Substitutions in an antibody Fv modelled against the bacterial ATP synthase epsilon chain

The target was the bacterial ATP synthase epsilon chain: MSEGVPATIHLKVVTPRRLLVEADVEAVFLPTLEGEIGVLPGHRPLFVGIGKGRLRHRSGGDEESVAVQGGYAQVQPEKVVVVTEVGEDDGSG

The starting Fv, with VH and VL each numbered sequentially, was: VH: QITLKESGPTLVKPTQTLTLTCTVSGFSLTDISVHWIRQPPGKALEWLGVIYTKGDTDYNAAFMSRLTITKDNSKNQVVLTMNNMDPVDTATYYCARVSGSNYGLEYWGQGTLVTVSS VL: DIQMTQSPSSLSASVGDRVTITCKASQDIVKFLAWYQQKPGKAPKLLIYDASNRATGVPDRFSGSGYGTDFTFTISSLQPEDIATYFCQQSFNSPYTFGQGTKLEIK

Predicted complex (target, then binder):
Amino acid sequence: MSEGVPATIHLKVVTPRRLLVEADVEAVFLPTLEGEIGVLPGHRPLFVGIGKGRLRHRSGGDEESVAVQGGYAQVQPEKVVVVTEVGEDDGSG
Amino acid sequence: QITLKESGPTLVKPTQTLTLTCTVSGFSLTDISVHWIRQPPGKALEWLGVIYTKGDTDYNAAFMSRLTITKDNSKNQVVLTMNNMDPVDTATYYCARVSGSNYGLEYWGQGTLVTVSS
Amino acid sequence: DIQMTQSPSSLSASVGDRVTITCKASQDIVKFLAWYQQKPGKAPKLLIYDASNRATGVPDRFSGSGYGTDFTFTISSLQPEDIATYFCQQSFNSPYTFGQGTKLEIK
Repeated sequence: MSEGVPATIHLKVVTPRRLLVEADVEAVFLPTLEGEIGVLPGHRPLFVGIGKGRLRHRSGGDEESVAVQGGYAQVQPEKVVVVTEVGEDDGSG
Repeated sequence: QITLKESGPTLVKPTQTLTLTCTVSGFSLTDISVHWIRQPPGKALEWLGVIYTKGDTDYNAAFMSRLTITKDNSKNQVVLTMNNMDPVDTATYYCARVSGSNYGLEYWGQGTLVTVSS
Repeated sequence: DIQMTQSPSSLSASVGDRVTITCKASQDIVKFLAWYQQKPGKAPKLLIYDASNRATGVPDRFSGSGYGTDFTFTISSLQPEDIATYFCQQSFNSPYTFGQGTKLEIK
């Protein structure tokens, strides 16, 4: 499925107040307004609205997550930028 | 050697709170997430939740109102608490972790059977 | 929640037979599917991750394939020690649900 061009995605998740996540990841799972989508490196460009849920990301053989609520994601083959308004959980950063 | 072991009561009365401890060895809880899964006798496995390295959790919504997962990194312990137990909650409870080189659940505890009855 | 439906619920086969079990997801899970073997009284053992990759130490007779919603697990030549229940699990979206299991017996 993936075109396999980059090895990882540069993920950045921000709110108006701070940076929640900045990492190179192997997969990102976005809770979009249209449903859950999984993004692998090389994913075609996409712009989507973010719903309420957990953004999950995987690297190094494990997973992490951060709560998101609202906003949008800009997906490119080598990077994903998520701008979200409020995290529902503590999210630790 | 990576091990996980569940411990706690094996018999709980309806409405009581279940507390199970998963004691881990061979890895640090600061490095990898731990999951809880249960299996009612003769039935499918049910994923309960995960606690991530930084302490955040994600729970199966079906149990979220009465389920809490916490951990103590220095004691190598992950703790499952489930309130208001009912006979339908009778199951073998497992803690498990991912491989660390892939995302499958490679390491499981032996499981502990918890019976909920009067 | 993503529902995982396995077929068949049970089956009997002879040593040496090719065994195929299917797992269908209620929505697209890309490749985020694992297969587990569980013997009576034991915890599940991971066999396949990411739909098609064998876990370390898993014999070559075990394989998996699929993408999206339809996944297949195959034992190419059934051995006596393969008597077990087999489960799929998706890890695309929480809760990370399991199939109901397929009980495999030797004739």

All structures and binding outcomes described here were computational predictions, not measurements.

1. Looking at VL F92P in CDR-L3, the predicted binding verdict was neutral. The phenylalanine had rested against target G38, whereas the proline met target V14 and V83 in a different pose. The Fv had exchanged one arrangement for another of similar standing, so this said little about whether proline suited the original site. The starting design remained the baseline.

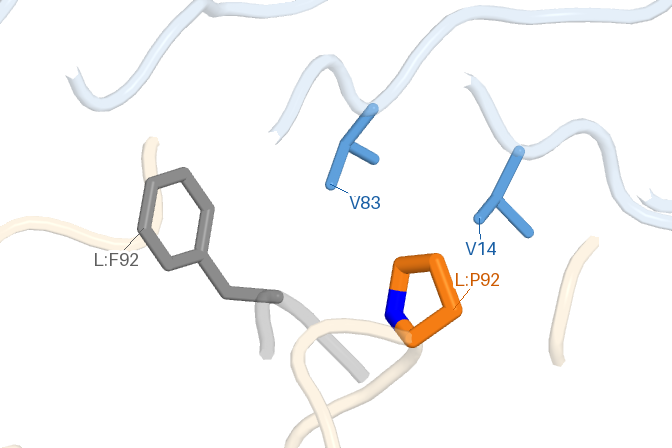
VL F92P near target V14 and V83, with the old binder laid onto the new pose, the old side chain in gray, the new in orange and target residues in blue. Throughout, dashed lines are the polar contacts of just the one model drawn; only those that persist from model to model count as bonds in the text.

2. With VL F32W in CDR-L1, predicted binding held. Tryptophan lay against target L40 as phenylalanine had, suggesting that either ring could cover this hydrophobic loop residue. VH D56 gained a hydrogen bond to target S65, while VH Y52 lost contact with target E64 and VH Y103 lost its hydrogen bond to the target G61 backbone. The substitution was not kept.

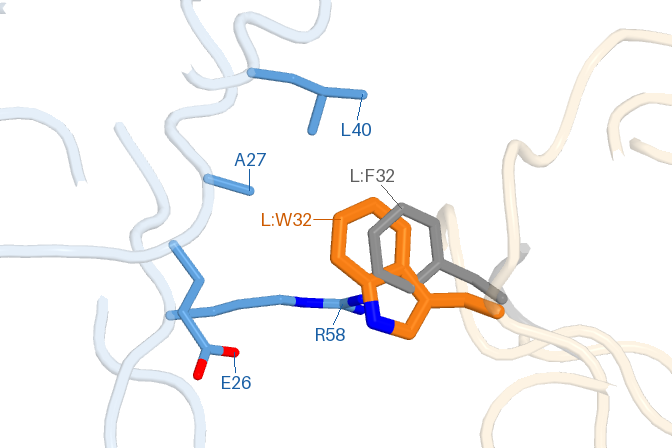
VL F32W with target E26, A27, L40 and R58, the old binder laid onto the new pose.

3. For VH S101T in CDR-H3, the computed binding call was essentially unchanged from the baseline. Serine had only grazed target G61, and threonine merely brushed G60 and G61 in the same loop, so the extra methyl group apparently found little to engage. VH Y103 lost its hydrogen bond to the target G61 backbone. Serine was retained.

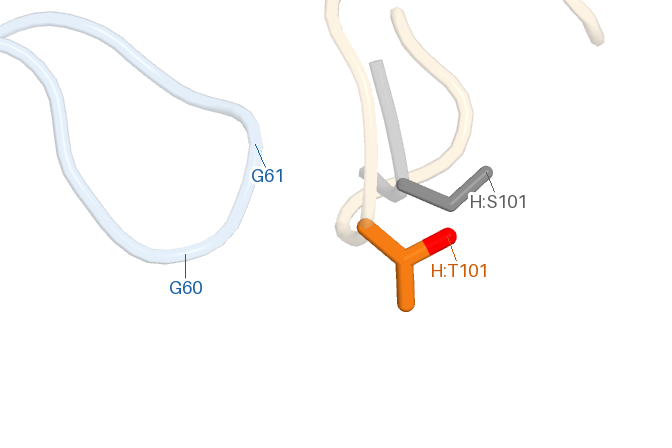
VH S101T beside target G60 and G61.

4. Turning to VH G100S in CDR-H3, the predicted verdict was favorable. Both residues made only slight contact with target G60 and G61, but the pose shifted. VH S33 exchanged its hydrogen bonding with target D62 for a bond to the G61 backbone, VH T53 took up hydrogen bonds to target D62, and VH Y52 lost its bond to target E63. Serine is less flexible than glycine and may have acted by restricting the loop's shape. This variant became the baseline.

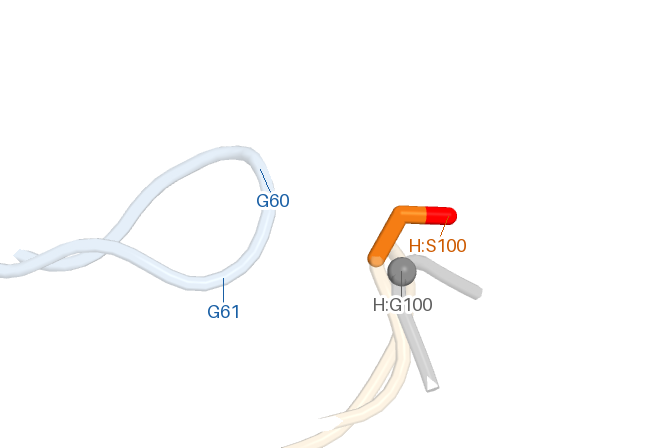
VH G100S beside target G60 and G61, the old binder laid onto the new pose.

5. With VL F92R, predicted binding worsened sharply. In the shifted baseline, the phenylalanine lay against target strand residues F29, E36, I37 and G38, while its backbone hydrogen-bonded to target R56 and R58. The arginine variant could not be placed reliably. A flexible, positive side chain was probably a poor replacement for a ring on this partly hydrophobic patch beside the target's own arginines. The baseline stood.

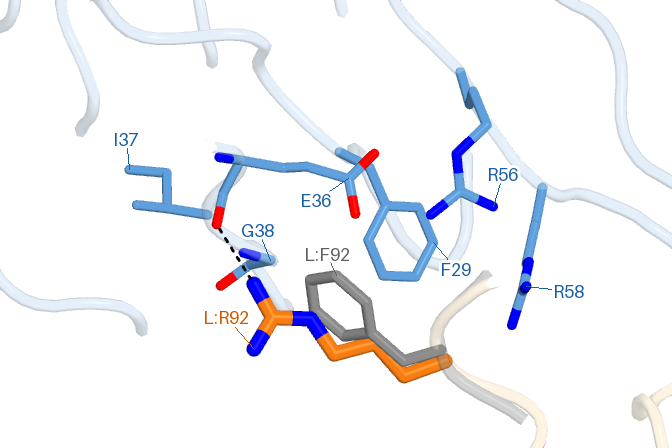
VL F92R with target F29, E36, I37, G38, R56 and R58.

6. For VL N93S in CDR-L3, computed binding was greatly weakened relative to the baseline. Asparagine had hydrogen-bonded to target E36 and leaned against target R56, and with serine no dependable pose emerged. The shorter side chain may have failed to reach partners on which the interface relied at this stage. Asparagine was kept.

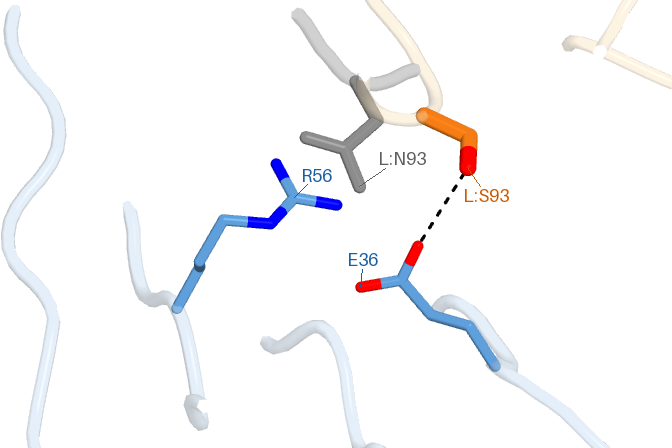
VL N93S beside target E36 and R56.

7. Looking at VH I32Y in CDR-H1, the predicted verdict was unfavorable. Isoleucine had fitted against target G61, but tyrosine only skimmed target G60. A glycine-rich loop offers mainly backbone surface, which the compact branched side chain seemed to fit better than a long aromatic one. The substitution was dropped.

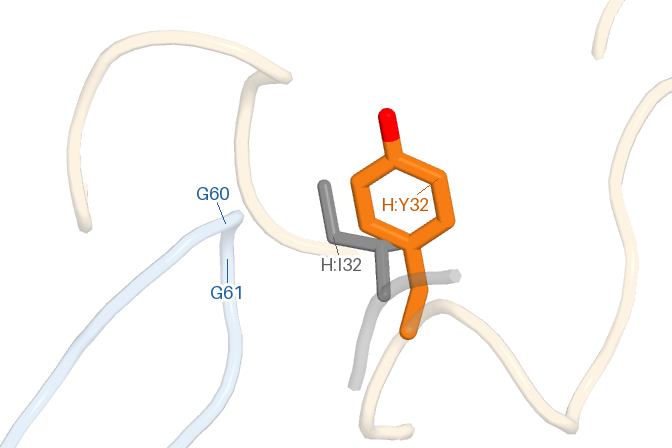
VH I32Y beside target G60 and G61.

8. With VL F92L, modelled binding worsened greatly. The phenylalanine's contacts with target F29, E36, I37 and G38 gave way to a complex with no reliable arrangement. Since leucine is also nonpolar, hydrophobicity alone appeared insufficient, and the breadth and flatness of the ring probably mattered. The baseline was unchanged.

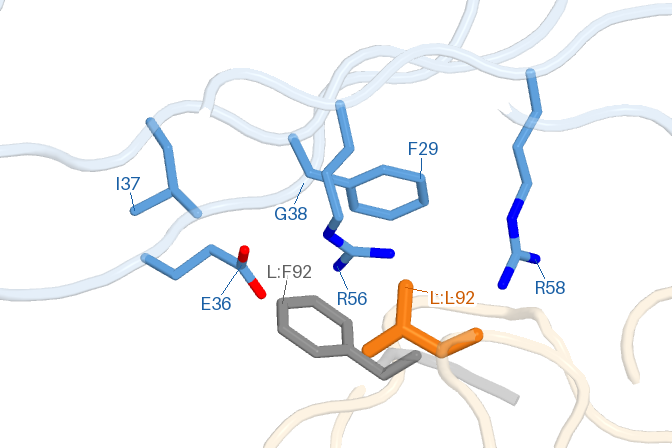
VL F92L with target F29, E36, I37, G38, R56 and R58.

9. For VH Y52R in CDR-H2, computed binding improved relative to the baseline. Tyrosine had simply rested against target E63, whereas arginine kept that contact and added a salt bridge. The VH T53 backbone lost its hydrogen bond to target D62, but pairing a positive side chain with the target's acidic D62–E64 stretch apparently outweighed this. The baseline now carried VH Y52R+G100S.

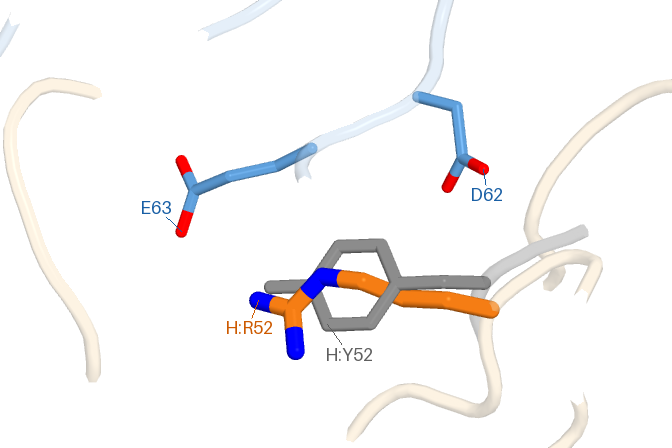
VH Y52R beside target D62 and E63.

10. Turning to VH Y103Q in CDR-H3, the predicted verdict was favorable. Tyrosine had lain across target R58, G61 and D62. Glutamine stayed against R58 and hydrogen-bonded to the G61 backbone, suggesting that a slim, flexible amide suited this loop. VL F92 gained steadier contact with target I37, while VH R52 and T53 lost their packing against target E63 and D62, respectively, although the salt bridge survived. The baseline became VH Y52R+G100S+Y103Q.

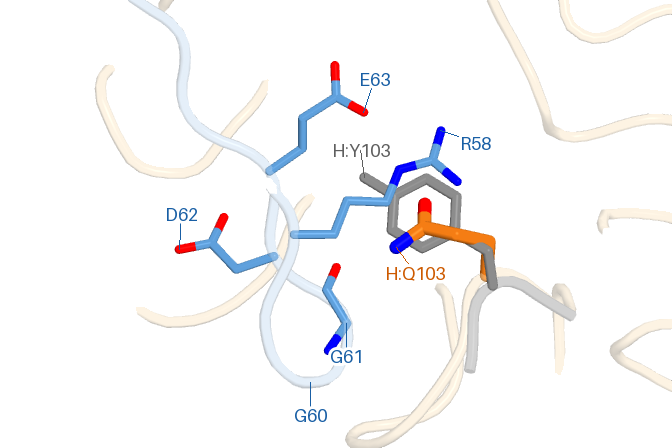
VH Y103Q with target R58, G60, G61, D62 and E63.

11. When VL N93S was repeated on this baseline, predicted binding held. Asparagine's hydrogen bond to target E36 and its contact with target R56 dwindled to glancing touches, while VH R52 settled back against target E63. The contrast with round 6 suggested that the intervening VH substitutions had made the interface less dependent on this asparagine. Serine offered no clear advantage and was not adopted.

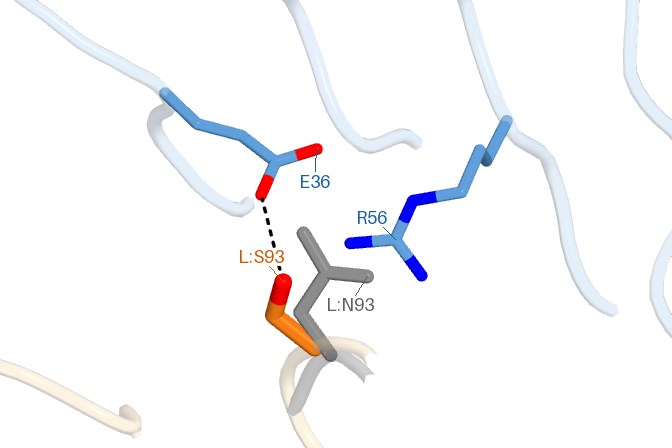
VL N93S with target E36 and R56.

12. For VH Q103H, the computed binding call was much weaker than for the baseline. Histidine remained against target R58 but lacked the hydrogen bond to the G61 backbone. VL V30 and F92 also lost contact with target G38 and I37, respectively, although VH R52 regained packing against target E63. Like tyrosine, the rigid ring may have positioned its polar group less well than glutamine, which was retained.

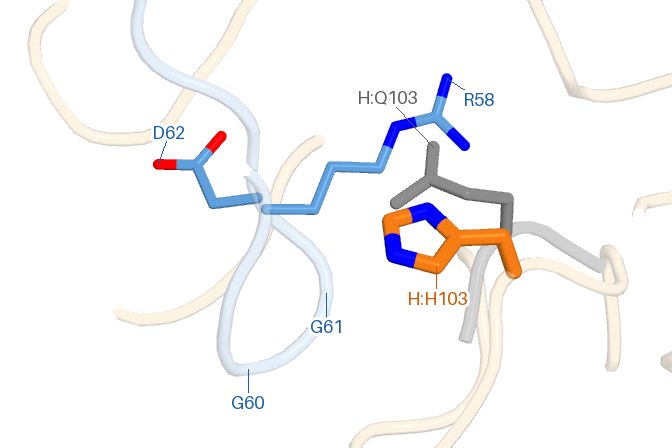
VH Q103H with target R58, G60, G61 and D62.

13. Looking at VL F92H, the predicted verdict was unfavorable. Histidine preserved the contact with target F29 and the backbone hydrogen bond to R56, but lost target E36, I37 and G38 and the bond to R58. VL N93 also drew away from target R56, while VH R52 regained packing against target E63. The smaller, more polar ring seemed to reproduce only part of phenylalanine's role, and the baseline stood.

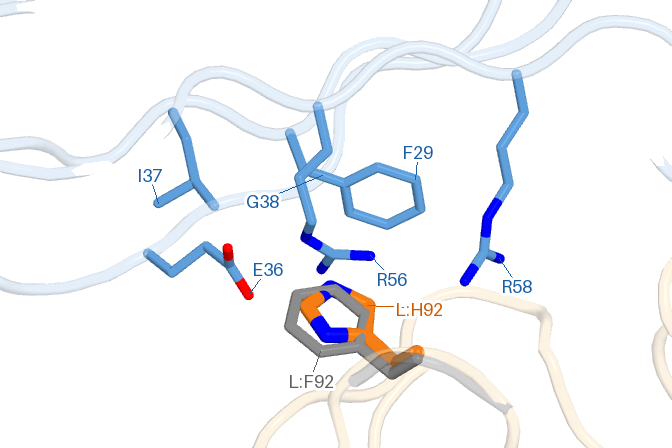
VL F92H with target F29, E36, I37, G38, R56 and R58.

14. With VH R52N, modelled binding worsened sharply. The salt bridge to target E63 was replaced by a hydrogen bond to that residue's backbone and contact with target D62. VH S33 gained a bond to the target G61 backbone as VH Q103 lost its own, and VH T53 gained packing and a backbone hydrogen bond with target D62. These additions apparently could not make up for the lost charge pairing and glutamine bond. Arginine was kept.

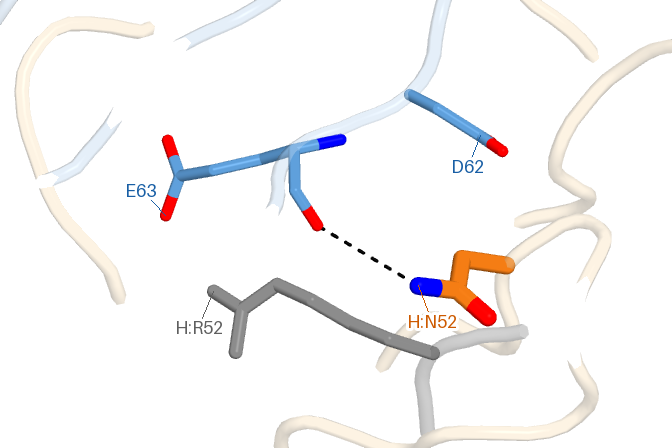
VH R52N beside target D62 and E63.

15. For VL F92P, now made on the later baseline, computed binding was greatly weakened, and no trustworthy pose was found. Proline removed the ring that had covered target F29, E36, I37 and G38, and may also have distorted the backbone that bonded to target R56 and R58. The same substitution had been neutral in round 1, when the phenylalanine was far less engaged. It was again discarded.

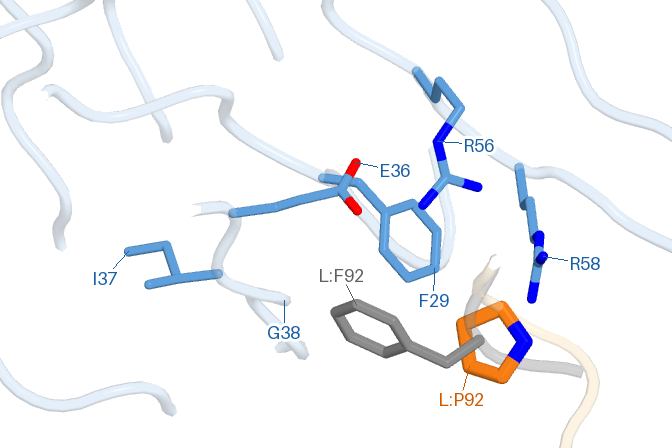
VL F92P with target F29, E36, I37, G38, R56 and R58, the variant laid onto the earlier design's pose.

16. Turning to VL F32Y, the predicted verdict was strongly unfavorable. Phenylalanine had sat against target F29 and L40. In a different pose, tyrosine instead met target G53 and R54 and hydrogen-bonded to the R54 backbone. Tryptophan had been tolerated here, albeit on the starting design, so the cost of placing a hydroxyl on a hydrophobic patch seemed a likelier cause than size alone. The baseline was retained.

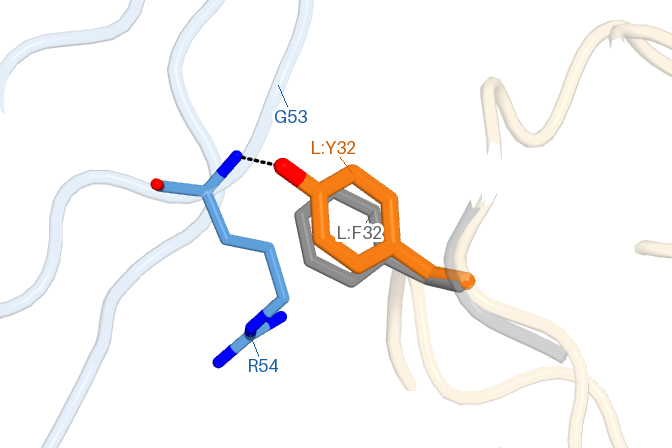
VL F32Y beside target G53 and R54, the old binder laid onto the new pose.

17. With the reversion VH R52Y, predicted binding worsened. Tyrosine touched target E63 but could not form the salt bridge. As in round 14, VH S33 bonded to the target G61 backbone, VH T53 engaged target D62, and VH Q103 lost its bond to target G61. VL V30 also left target G38. The similar response to both neutral replacements supported a role for the charge, and arginine stayed.

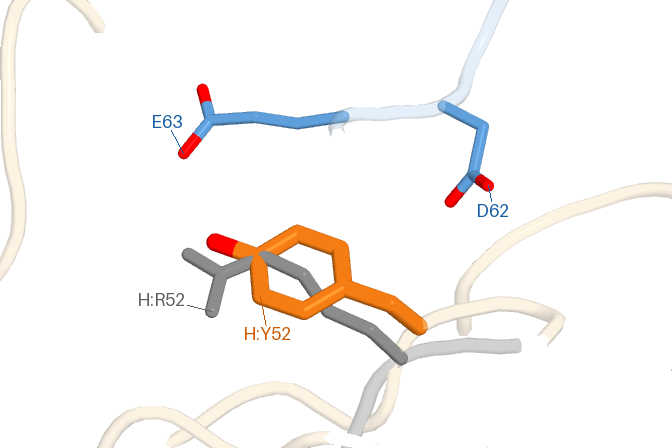
VH R52Y beside target D62 and E63.

18. For VH D56E in CDR-H2, the computed binding call was about the same as for the baseline. Aspartate had made no persistent target contact, and the longer glutamate only brushed target R54 and S65, while VH R52 regained packing against target E63. The position appeared peripheral, and the substitution was not carried forward.

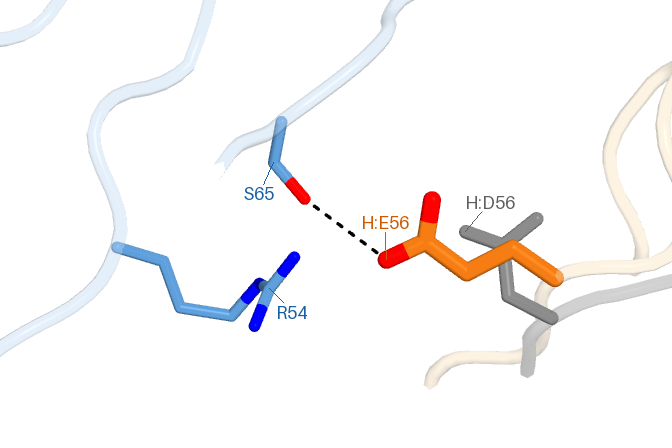
VH D56E beside target R54 and S65.

The best design overall was VH Y52R+G100S+Y103Q, with VL unchanged. It was predicted to bind far better than the starting Fv, and its interface was modelled with confidence.

Its sequence was: VH: QITLKESGPTLVKPTQTLTLTCTVSGFSLTDISVHWIRQPPGKALEWLGVIRTKGDTDYNAAFMSRLTITKDNSKNQVVLTMNNMDPVDTATYYCARVSSSNQGLEYWGQGTLVTVSS VL: DIQMTQSPSSLSASVGDRVTITCKASQDIVKFLAWYQQKPGKAPKLLIYDASNRATGVPDRFSGSGYGTDFTFTISSLQPEDIATYFCQQSFNSPYTFGQGTKLEIK

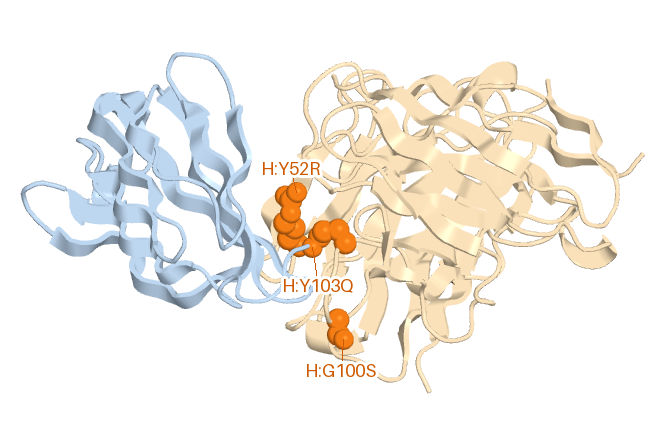
The whole final complex, with the target in pale blue, the binder in pale orange and the side chains that differ from the start as orange spheres.

Taken together, the predictions favored a binder that met the target's acidic strand and glycine loop with charge and hydrogen bonds. VH 52 did best with a long, positive arginine paired with target E63, alongside a salt bridge from VH K54 to target E64. VH 103 did best with a flexible amide that lay against target R58 and bonded to the G61 backbone. Serine was preferred to glycine at VH 100, where the final hydrogen bond to target G61 ran from backbone to backbone, consistent with an effect on loop shape. VH V98 rested against the same target glycine.

On the neighboring, more hydrophobic surface, the predictions favored phenylalanine at VL 32 and VL 92. The former covered target F29 and L40, with VL V30 and K31 also touching that leucine. The latter covered target F29 and E36–G38 while its backbone bonded to target R56 and R58. Asparagine at VL 93, bonded to target E36, was the safer choice, although serine was tolerated once VH had improved.

With this pose established, the predictions argued against arginine, leucine, proline or histidine at VL 92, tyrosine at VL 32 or VH 32, histidine or tyrosine at VH 103, and neutral asparagine or tyrosine at VH 52. Conservative changes at the margins, VH 56 and VH 101, brought no clear predicted gain.